Redesigning a minibinder against a CheW-like domain

The target, a CheW-like domain-containing protein from Pseudomonadota: MDQGKETMVRQLITFQVGAQCLGVDIMATREIRAWAPTTPLPHAAAYVRGVVNLRGTVLPVIDLSARLGWGDTDPSARHVIMVLQIGDRPHGLIVDAVNDIASIDENDVQPPPPIGMNADDELLDGITSVDGQMVMILNLERLARDFGEIEVAPLAA

The starting design, a minibinder of 92 residues: SNSKYNEKTALIKGDSKITLKRADGLSVSFFVLKGDDYVRVRASLKENGKILFASEFEFIKKGESVTIELADYEYKVTFNKDNTLTVKLIKQ

This is the structural model for those sequences.
């Protein structure tokens, strides 16, 4: 029978964290905005910079570089917050810059290389090439397990 | 107005991208995920090769319109019954 499933185009938004280029599925990306100061969240993990109120929704803001073990970010107006659906709610990730939306062939995604000495090396789903640039695909399901315990506001309100 | 900078219509056969160049030199891209009787559309603003703002995906049934706000600009996006999508700058 005819197999009409030709192109398996998957679309990523690529972005910079330090010297590294990362990517996430556009379906997980809720919005992108300029960095804004956060309200500190007491007792949260060090990589949780705080919370922001985005049009009435309070969401945690994560220093992604710090979470990945690549050092703390000193955010400024030149940084970007990517709002991603991670698990059952949105989270803001501080990144250095957002590059573009790129189409990739799902079949070209390779297993991620060994990355540093961190025990959290499963934070990546794989690697692919976009216009000659290697892009590390962030494992949002893994992050969801880490971020599900962040308490930002009464969820039962 | 009716310039090529303020409005664009394109046939949507599948997942697509429509780019509207603004008179100020910036580009707004509309990413379209095609369903059977609907589309999901996201706008993004690019400057110097980087994305500064991107909206959420908006759900649009065939024959309907939504307004997408991106920074201080508003765009009306219409999924026409002939499977075309019209994007129009309505506030700047």
């Amino acid at each position: 029978m005819d197999q009409g499933k030709e192109t398996m185009v998957r679309q990523l938004i690529t972005f910079q964290v330090g010297a590294q280029c990362l990517g996430v599925d556009i379906m997980a990306t809720r919005e992108i905005r300029a960095w804004a100061p956060t309200t500190p969240l007491p007792h949260a993990a060090a990589y949780v910079r705080g919370v922001v109120n985005l049009r009435g929704t309070v969401l945690p803001v994560i220093d992604l570089s710090a979470r990945l073990g690549w050092g703390d970010t000193d955010p400024s107006a030149r940084h970007v917050i990517m709002v991603l659906q991670i698990g059952d709610r949105p989270h803001g990730l501080i990144v250095d810059a957002v590059n573009d939306i790129a189409s990739i062939d799902e079949n070209d995604v390779q297993p991620p290389p060994p990355i540093g000495m961190n025990a959290d090396d499963e934070l990546l789903d794989g690697i692919t090439s976009v216009d000659g640039q290697m892009v590390m695909i962030l494992n949002l399901e893994r992050l969801a397990r880490d971020f599900g315990e962040i308490e930002v506001a009464p969820l039962a309100a | 107005s009716n310039s090529k900078y303020n409005e664009k219509t394109a046939l949507i056969k599948g997942d697509s991208k429509i780019t509207l160049k603004r008179a100020d030199g910036l580009s707004v891209s509309f990413f379209v995920l095609k369903g059977d009787d609907y589309v999901r559309v996201r706008a993004s603003l690019k400057e110097n090769g980087k994305i500064l703002f991107a909206s959420e995906f908006e759900f649009i049934k065939k024959g309907e319109s939504v307004t997408i706000e991106l920074a201080d600009y508003e765009y009306k996006v219409t999924f026409n019954k002939d499977n075309t999508l019209t994007v129009k700058l309505i506030k700047q």

The site on the target includes the strand residues Thr29 to Ala34 and Ala97 to Ile101, along with Gln11, Ile13, the helical Ile26 and Met27, and Arg55 in a loop. The binder meets it mainly with its third, fourth and fifth strands and the loop that follows. None of these binders has been made or tested, so every structure and binding effect here is computed. Each step changes the binder and is compared with the current lead, the best design up to that point.

Does glutamine in place of Arg40 improve binding, or is it a liability?

Prediction: It's a liability. Arg40, on the binder's fourth strand, only grazes target Met27, yet with the shorter, uncharged glutamine there is no reliable model of the complex. So faint a contact does not explain the loss, and the starting design remains the lead.

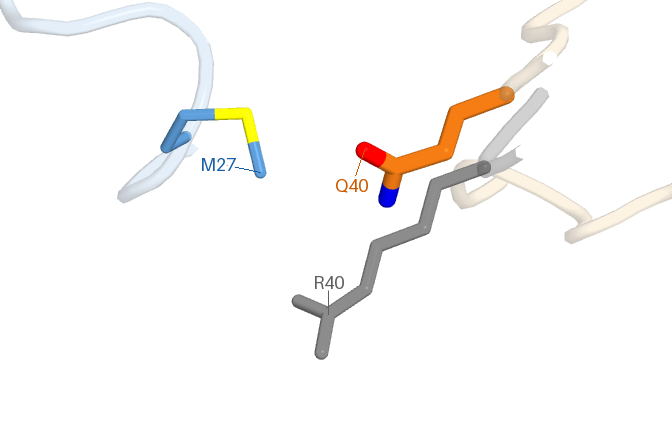
Glutamine in place of binder Arg40 near target Met27, with the old side chain gray, the new one orange and the target's residues blue. Only one of the repeated predictions is pictured each time, with dashes for its possible hydrogen bonds; the text counts only contacts that most of the models share.

Rate arginine in place of Lys50: helps, hurts, or neutral?

Prediction: Neutral. Lys50, on the fifth strand, rests against target Ala97 and hydrogen bonds to target Asn99. Arginine keeps the positive charge and the Ala97 contact but drops the hydrogen bond, which suggests that this bond contributes little. Lysine stays.

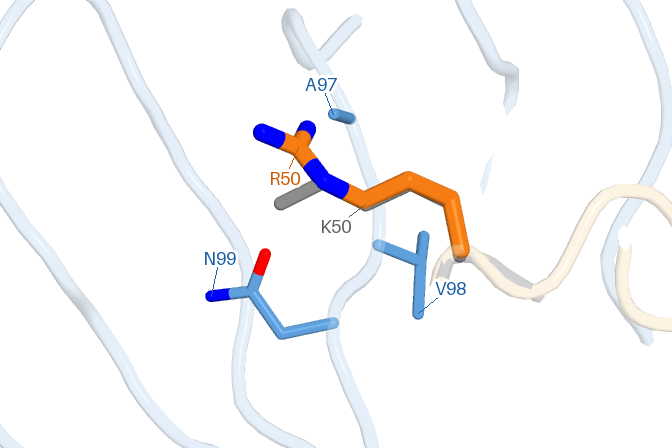
Arginine in place of binder Lys50, with target Ala97, Val98 and Asn99.

How do valine in place of Phe31, tyrosine in place of Phe53 and arginine in place of Ala54 together alter the way the binder recognises the target?

Prediction: Recognition worsens sharply, and no dependable binding pose emerges. In the lead, Phe31 on the third strand lies against target Ile101. On the fifth strand, Phe53 brushes target Ile32, Arg33 and Ala34, while Ala54 packs against Ile32 and pairs with its backbone. Valine may leave a gap and arginine may crowd the paired strands, but the changes come together, so none can be singled out. All are discarded.

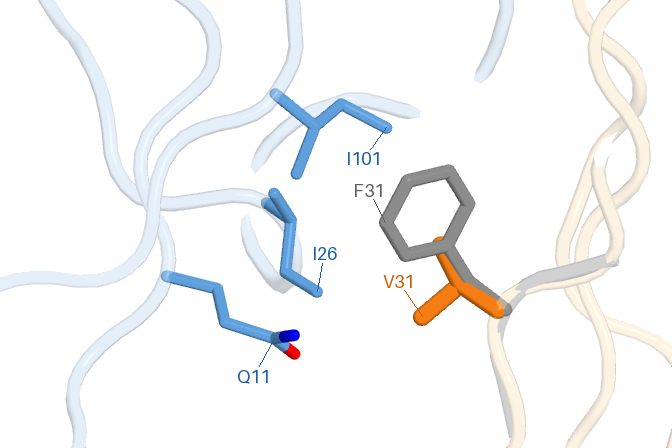
Valine in place of binder Phe31, laid onto the earlier design's pose, with target Gln11, Ile26 and Ile101.

How does glutamate in place of Arg42 change binding to the target?

Prediction: It erodes binding. From the fourth strand, Arg42 donates hydrogen bonds to the backbone of target Ile26 and Thr29 and leans on Thr29. With glutamate, the binder cannot be placed with confidence. A carboxylate cannot donate those bonds, and its negative charge is probably unwelcome beside backbone carbonyls and the nonpolar Ile26. The change is dropped.

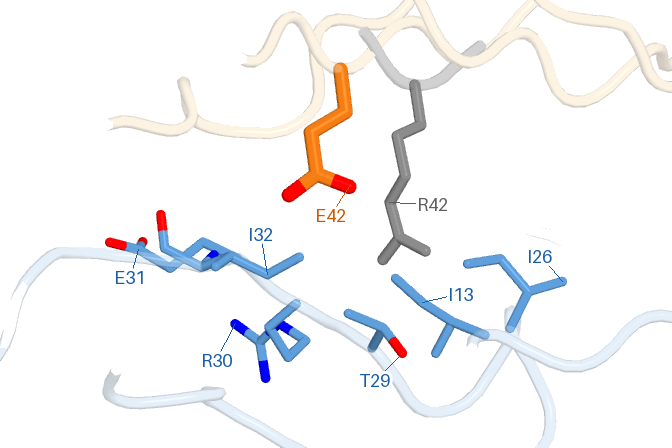
Glutamate in place of binder Arg42, with target Ile13, Ile26 and Thr29 to Ile32.

Does glutamine in place of Lys50 improve binding, or is it a liability?

Prediction: Neither; it's neutral. Like arginine, glutamine stays against target Ala97 and gives up the hydrogen bond to target Asn99. It also removes the positive charge, so this position seems to need neither the bond nor the charge. The lead is unchanged.

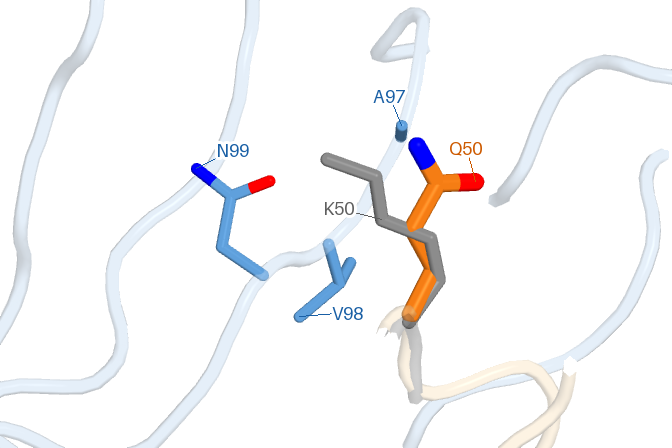
Glutamine in place of binder Lys50, with target Ala97, Val98 and Asn99.

Rate methionine in place of Arg42: helps, hurts, or neutral?

Prediction: Helps. Arginine's hydrogen bonds to the backbone of target Ile26 and Thr29 give way to methionine packing against target Ile26 and Ile101. A flexible, nonpolar side chain suits those isoleucines, and it probably avoids the cost of stripping water from a charged group. That reading also fits the poor result with glutamate. The Met42 design becomes the current lead.

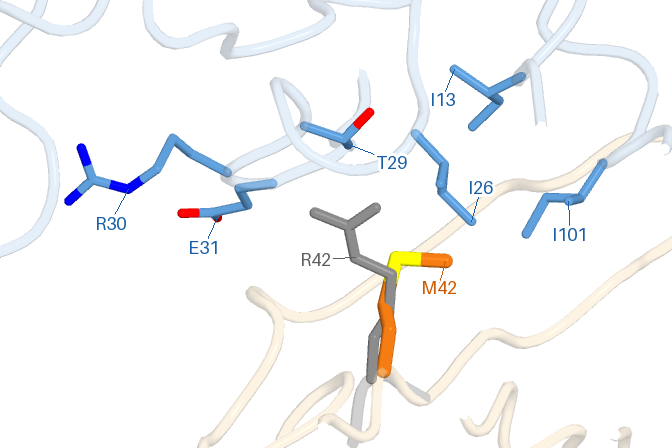
Methionine in place of binder Arg42, with target Ile13, Ile26, Thr29, Arg30, Glu31 and Ile101.

How does tyrosine in place of Phe57 alter the way the binder recognises the target?

Prediction: Recognition worsens greatly. Phe57, in the loop after the fifth strand, sits against target Ile26 and Met27, and tyrosine does the same. Elsewhere, binder Arg40 loses its contact with Met27. The added hydroxyl may be hard to accommodate on this nonpolar patch, though the contacts hardly account for so large a drop. Phenylalanine is retained.

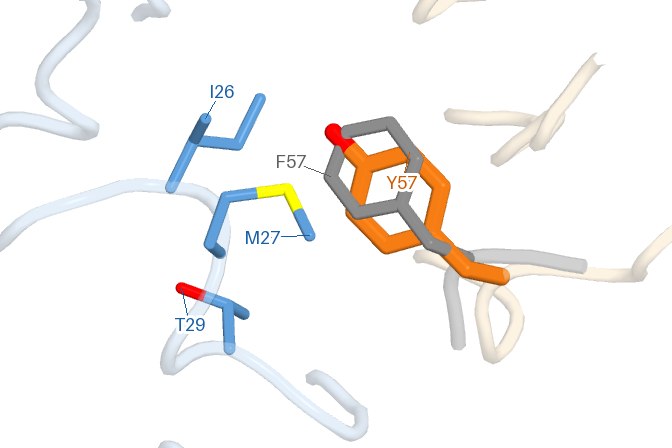
Tyrosine in place of binder Phe57, with target Ile26, Met27 and Thr29.

What do phenylalanine in place of Lys50, tryptophan in place of Ile51 and tryptophan in place of Ala54 do to binding?

Prediction: They erode it severely, leaving no trustworthy pose. All lie on the fifth strand. In the lead, Lys50 touches target Ala97 and bonds to Asn99, Ile51 nestles against target Ile32, Val98, Asn99 and Asp100, and the backbones of Ile51 and Ala54 pair with target Val98 and Ile32 respectively. Such pairing needs a close approach, which bulky rings could prevent, although the share of each change is unknown. None is kept.

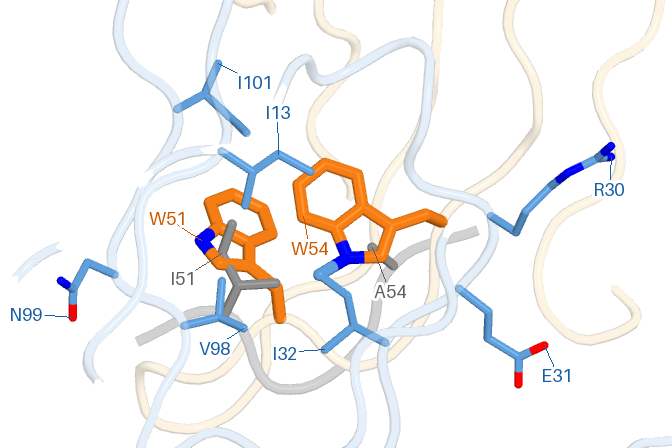
Tryptophans in place of binder Ile51 and Ala54, with target Ile13, Arg30 to Ile32, Val98, Asn99 and Ile101.

Does valine in place of Ile51 improve binding, or is it a liability?

Prediction: It's a liability. Valine preserves the backbone bond and the packing with target Val98 but loses isoleucine's contacts with target Ile32, Asn99 and Asp100. The two side chains differ by a single carbon, so isoleucine's extra reach appears to matter for filling the space between the target's strands. Ile51 stays.

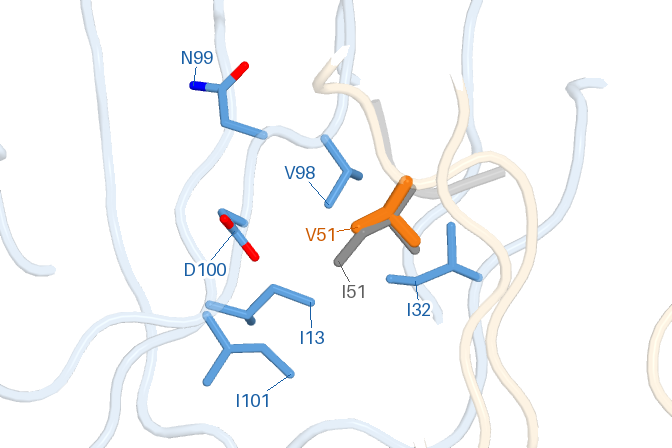
Valine in place of binder Ile51, with target Ile13, Ile32 and Val98 to Ile101.

Rate glutamine in place of Phe53: helps, hurts, or neutral?

Prediction: Helps, by a wide margin. Old and new side chains alike only skim target Ile32. The differences lie elsewhere: binder Ile51 gains a backbone hydrogen bond to target Asn99, and binder Arg40 comes away from target Met27. Replacing a little-used ring with a flexible polar group may let the fifth strand settle more closely, but no direct contact of glutamine explains the gain. This design, with Met42 and Gln53, is now the current lead.

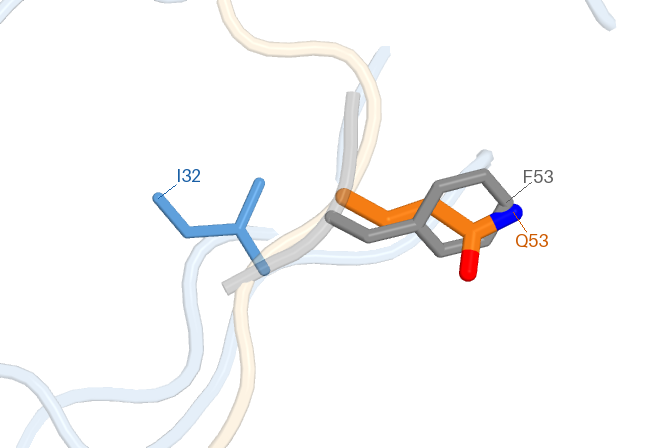
Glutamine in place of binder Phe53, with target Ile32.

How do tyrosine in place of Asp15, asparagine in place of Leu33 and lysine in place of Phe57 alter the way the binder recognises the target?

Prediction: Recognition worsens. On the second strand, Tyr15 packs against target Val9 and Gln11, where aspartate barely reached Gln11. On the third, Asn33 gives up leucine's contact with target Met27. Lys57 still touches Met27 but trades packing on target Ile26 for hydrogen bonds to the backbone of Ile26 and Thr29.

The effects spread. Binder Glu56 gains a salt bridge with target Arg55, but comes near the like-charged target Glu31 and loses its backbone bond to target Arg30. Binder Ile51 loses its backbone bond to target Asn99, and binder Phe31 leaves target Gln11. Thinner nonpolar cover and weaker strand pairing are plausible causes, with no single change isolated. The lead stands.

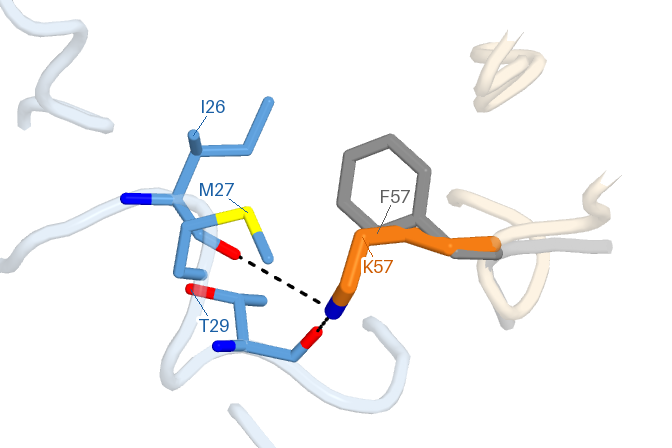
Lysine in place of binder Phe57, with target Ile26, Met27 and Thr29.

Briefly, how does phenylalanine in place of Lys17 change binding to the target?

Prediction: It leaves binding about as is. Lys17, on the second strand, has only a glancing contact with target Asp100. Phenylalanine packs against target Ile101, and binder Ile51 picks up a contact with target Ile13. The extra packing brings no clear gain, perhaps because it costs a positive charge near Asp100. Lys17 remains.

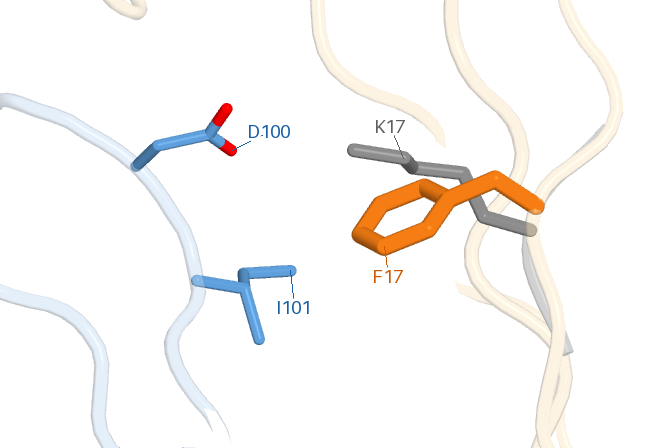
Phenylalanine in place of binder Lys17, with target Asp100 and Ile101.

Does lysine in place of Glu56 improve binding, or is it a liability?

Prediction: It's a liability. Glu56, in the loop, lies along target Arg30 and holds it with both a salt bridge and backbone hydrogen bonding. Lysine keeps only the packing. Setting a positive charge beside the arginine probably pushes the loop out of position, which would explain why the backbone pairing goes too. Glutamate is kept.

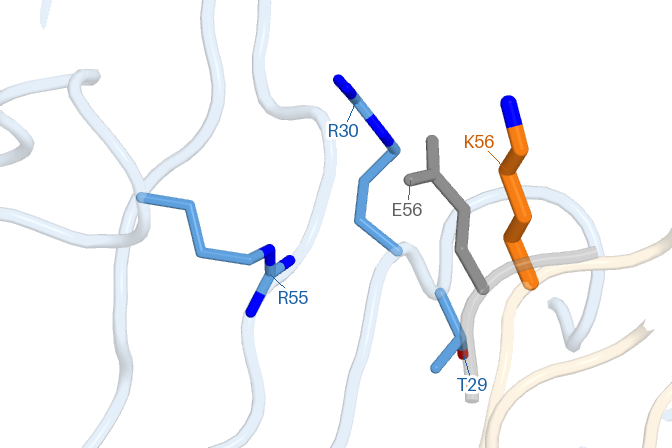
Lysine in place of binder Glu56, with target Thr29, Arg30 and Arg55.

Rate phenylalanine in place of Lys50, leucine in place of Ile51 and tryptophan in place of Leu52, taken together: helps, hurts, or neutral?

Prediction: Hurts badly. Phe50 rests on target Ala97 instead of bonding to target Asn99. Trp52 reaches target Val80, whereas leucine brushed target Ile32 to Ala34. Leu51 keeps its backbone bond to target Val98 and packs against Val98 and Asp100, but loses Ile32 and Asn99, including the backbone bond to the latter. Binder Phe31 also parts from target Gln11. The losses at position 51 resemble those with valine, though the neighbouring changes may contribute. The set is rejected.

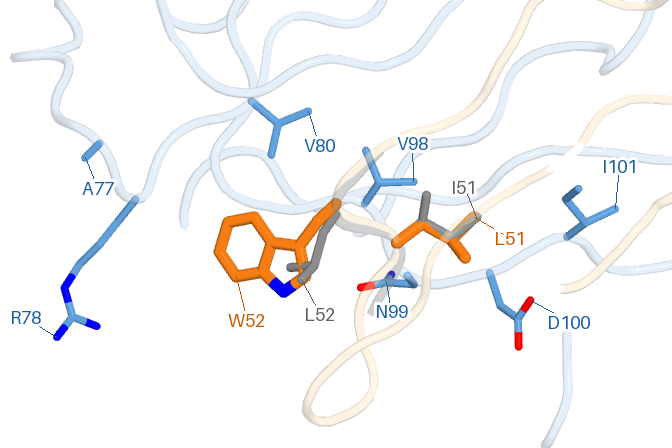
Leucine in place of binder Ile51 and tryptophan in place of Leu52, with target Ala77, Arg78, Val80 and Val98 to Ile101.

How does leucine in place of Met42 alter the way the binder recognises the target?

Prediction: Recognition is essentially unchanged. Leucine keeps methionine's contact with target Ile26 and touches target Thr29 instead of Ile101. The position seems to favor a medium-sized nonpolar side chain without demanding one exact shape. Met42 carries on.

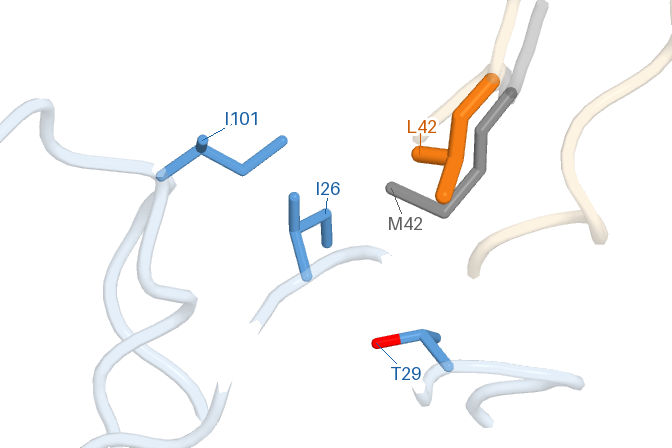
Leucine in place of binder Met42, with target Ile26, Thr29 and Ile101.

In short, how do alanine in place of Asp15, proline in place of Lys21 and glutamine in place of Lys50 change binding to the target?

Prediction: They boost binding. On the second strand, Ala15 grazes target Gln11 just as aspartate did, and position 21 has no lasting target contact before or after. Gln50 exchanges lysine's hydrogen bond to target Asn99 for light contact with target Ala97, Val98 and Asn99. These contacts do not explain the gain. Glutamine alone was neutral in an earlier design, and the credit here cannot be divided. All three changes join the current lead.

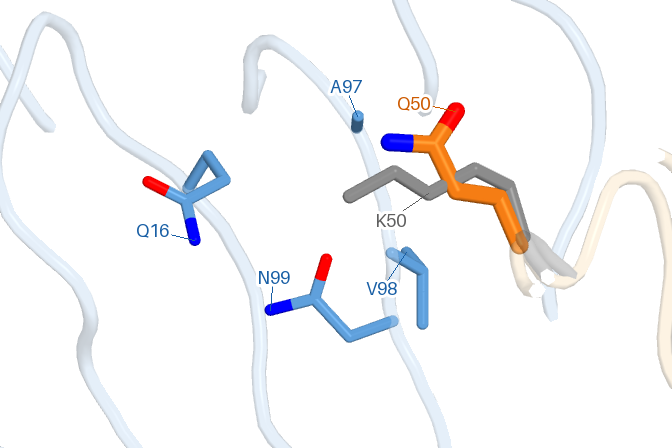
Glutamine in place of binder Lys50, with target Gln16, Ala97, Val98 and Asn99.

Does glutamate in place of Ala54 improve binding, or is it a liability?

Prediction: It's a serious liability, and the complex can no longer be modelled with confidence. Alanine's methyl group sits against target Ile32 just where the two backbones pair. Glutamate probably forces both bulk and charge into a tight, nonpolar space. A lack of room would also fit the earlier sets containing arginine or tryptophan here. Ala54 stays.

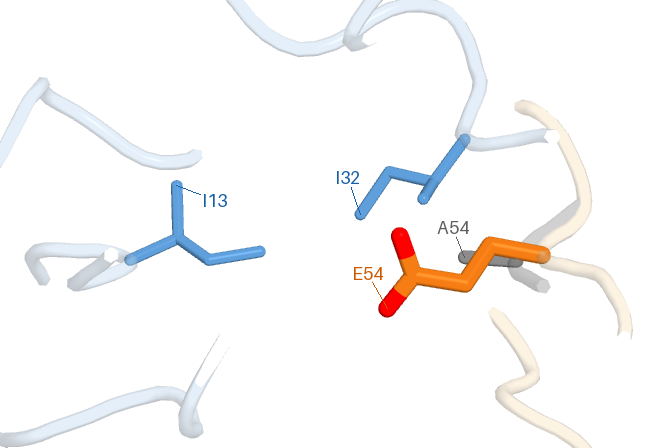
Glutamate in place of binder Ala54, laid onto the earlier design's pose, with target Ile13 and Ile32.

The best design overall carries Ala15, Pro21, Met42, Gln50 and Gln53. It is predicted to bind far better than the starting design, with a confidently modelled interface.

Its sequence: SNSKYNEKTALIKGASKITLPRADGLSVSFFVLKGDDYVRVMASLKENGQILQASEFEFIKKGESVTIELADYEYKVTFNKDNTLTVKLIKQ

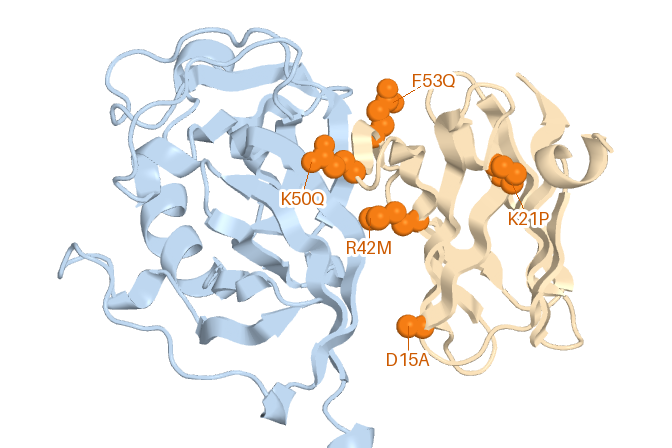
The whole final complex, with the target pale blue, the binder pale orange and the side chains that differ from the start as orange spheres.

What does this target want from a binder? The predictions favor a strand that pairs closely with the backbone of target Ile32, Val98 and Asn99. On that strand, binder position 51 does best with isoleucine, which reaches both target strands, and position 54 with a small alanine. Position 53 favors glutamine over phenylalanine, while position 50 tolerates lysine, arginine or glutamine.

Around target Ile26 and Met27, the predictions favor nonpolar cover: methionine or leucine at binder position 42 and phenylalanine at 57. Binder Phe31 extends that cover to target Gln11 and Ile101, though it is never changed alone. Complementary charges complete the modelled interface, with binder Glu56 against target Arg30 and binder Lys17 and Lys46 against target Asp100, although Lys17 appears replaceable.

The computed results argue against shortening Ile51, putting bulk or charge at 54, glutamate at 42, lysine at 56 or tyrosine at 57. They also favor keeping Arg40 over glutamine, for reasons its contacts do not reveal.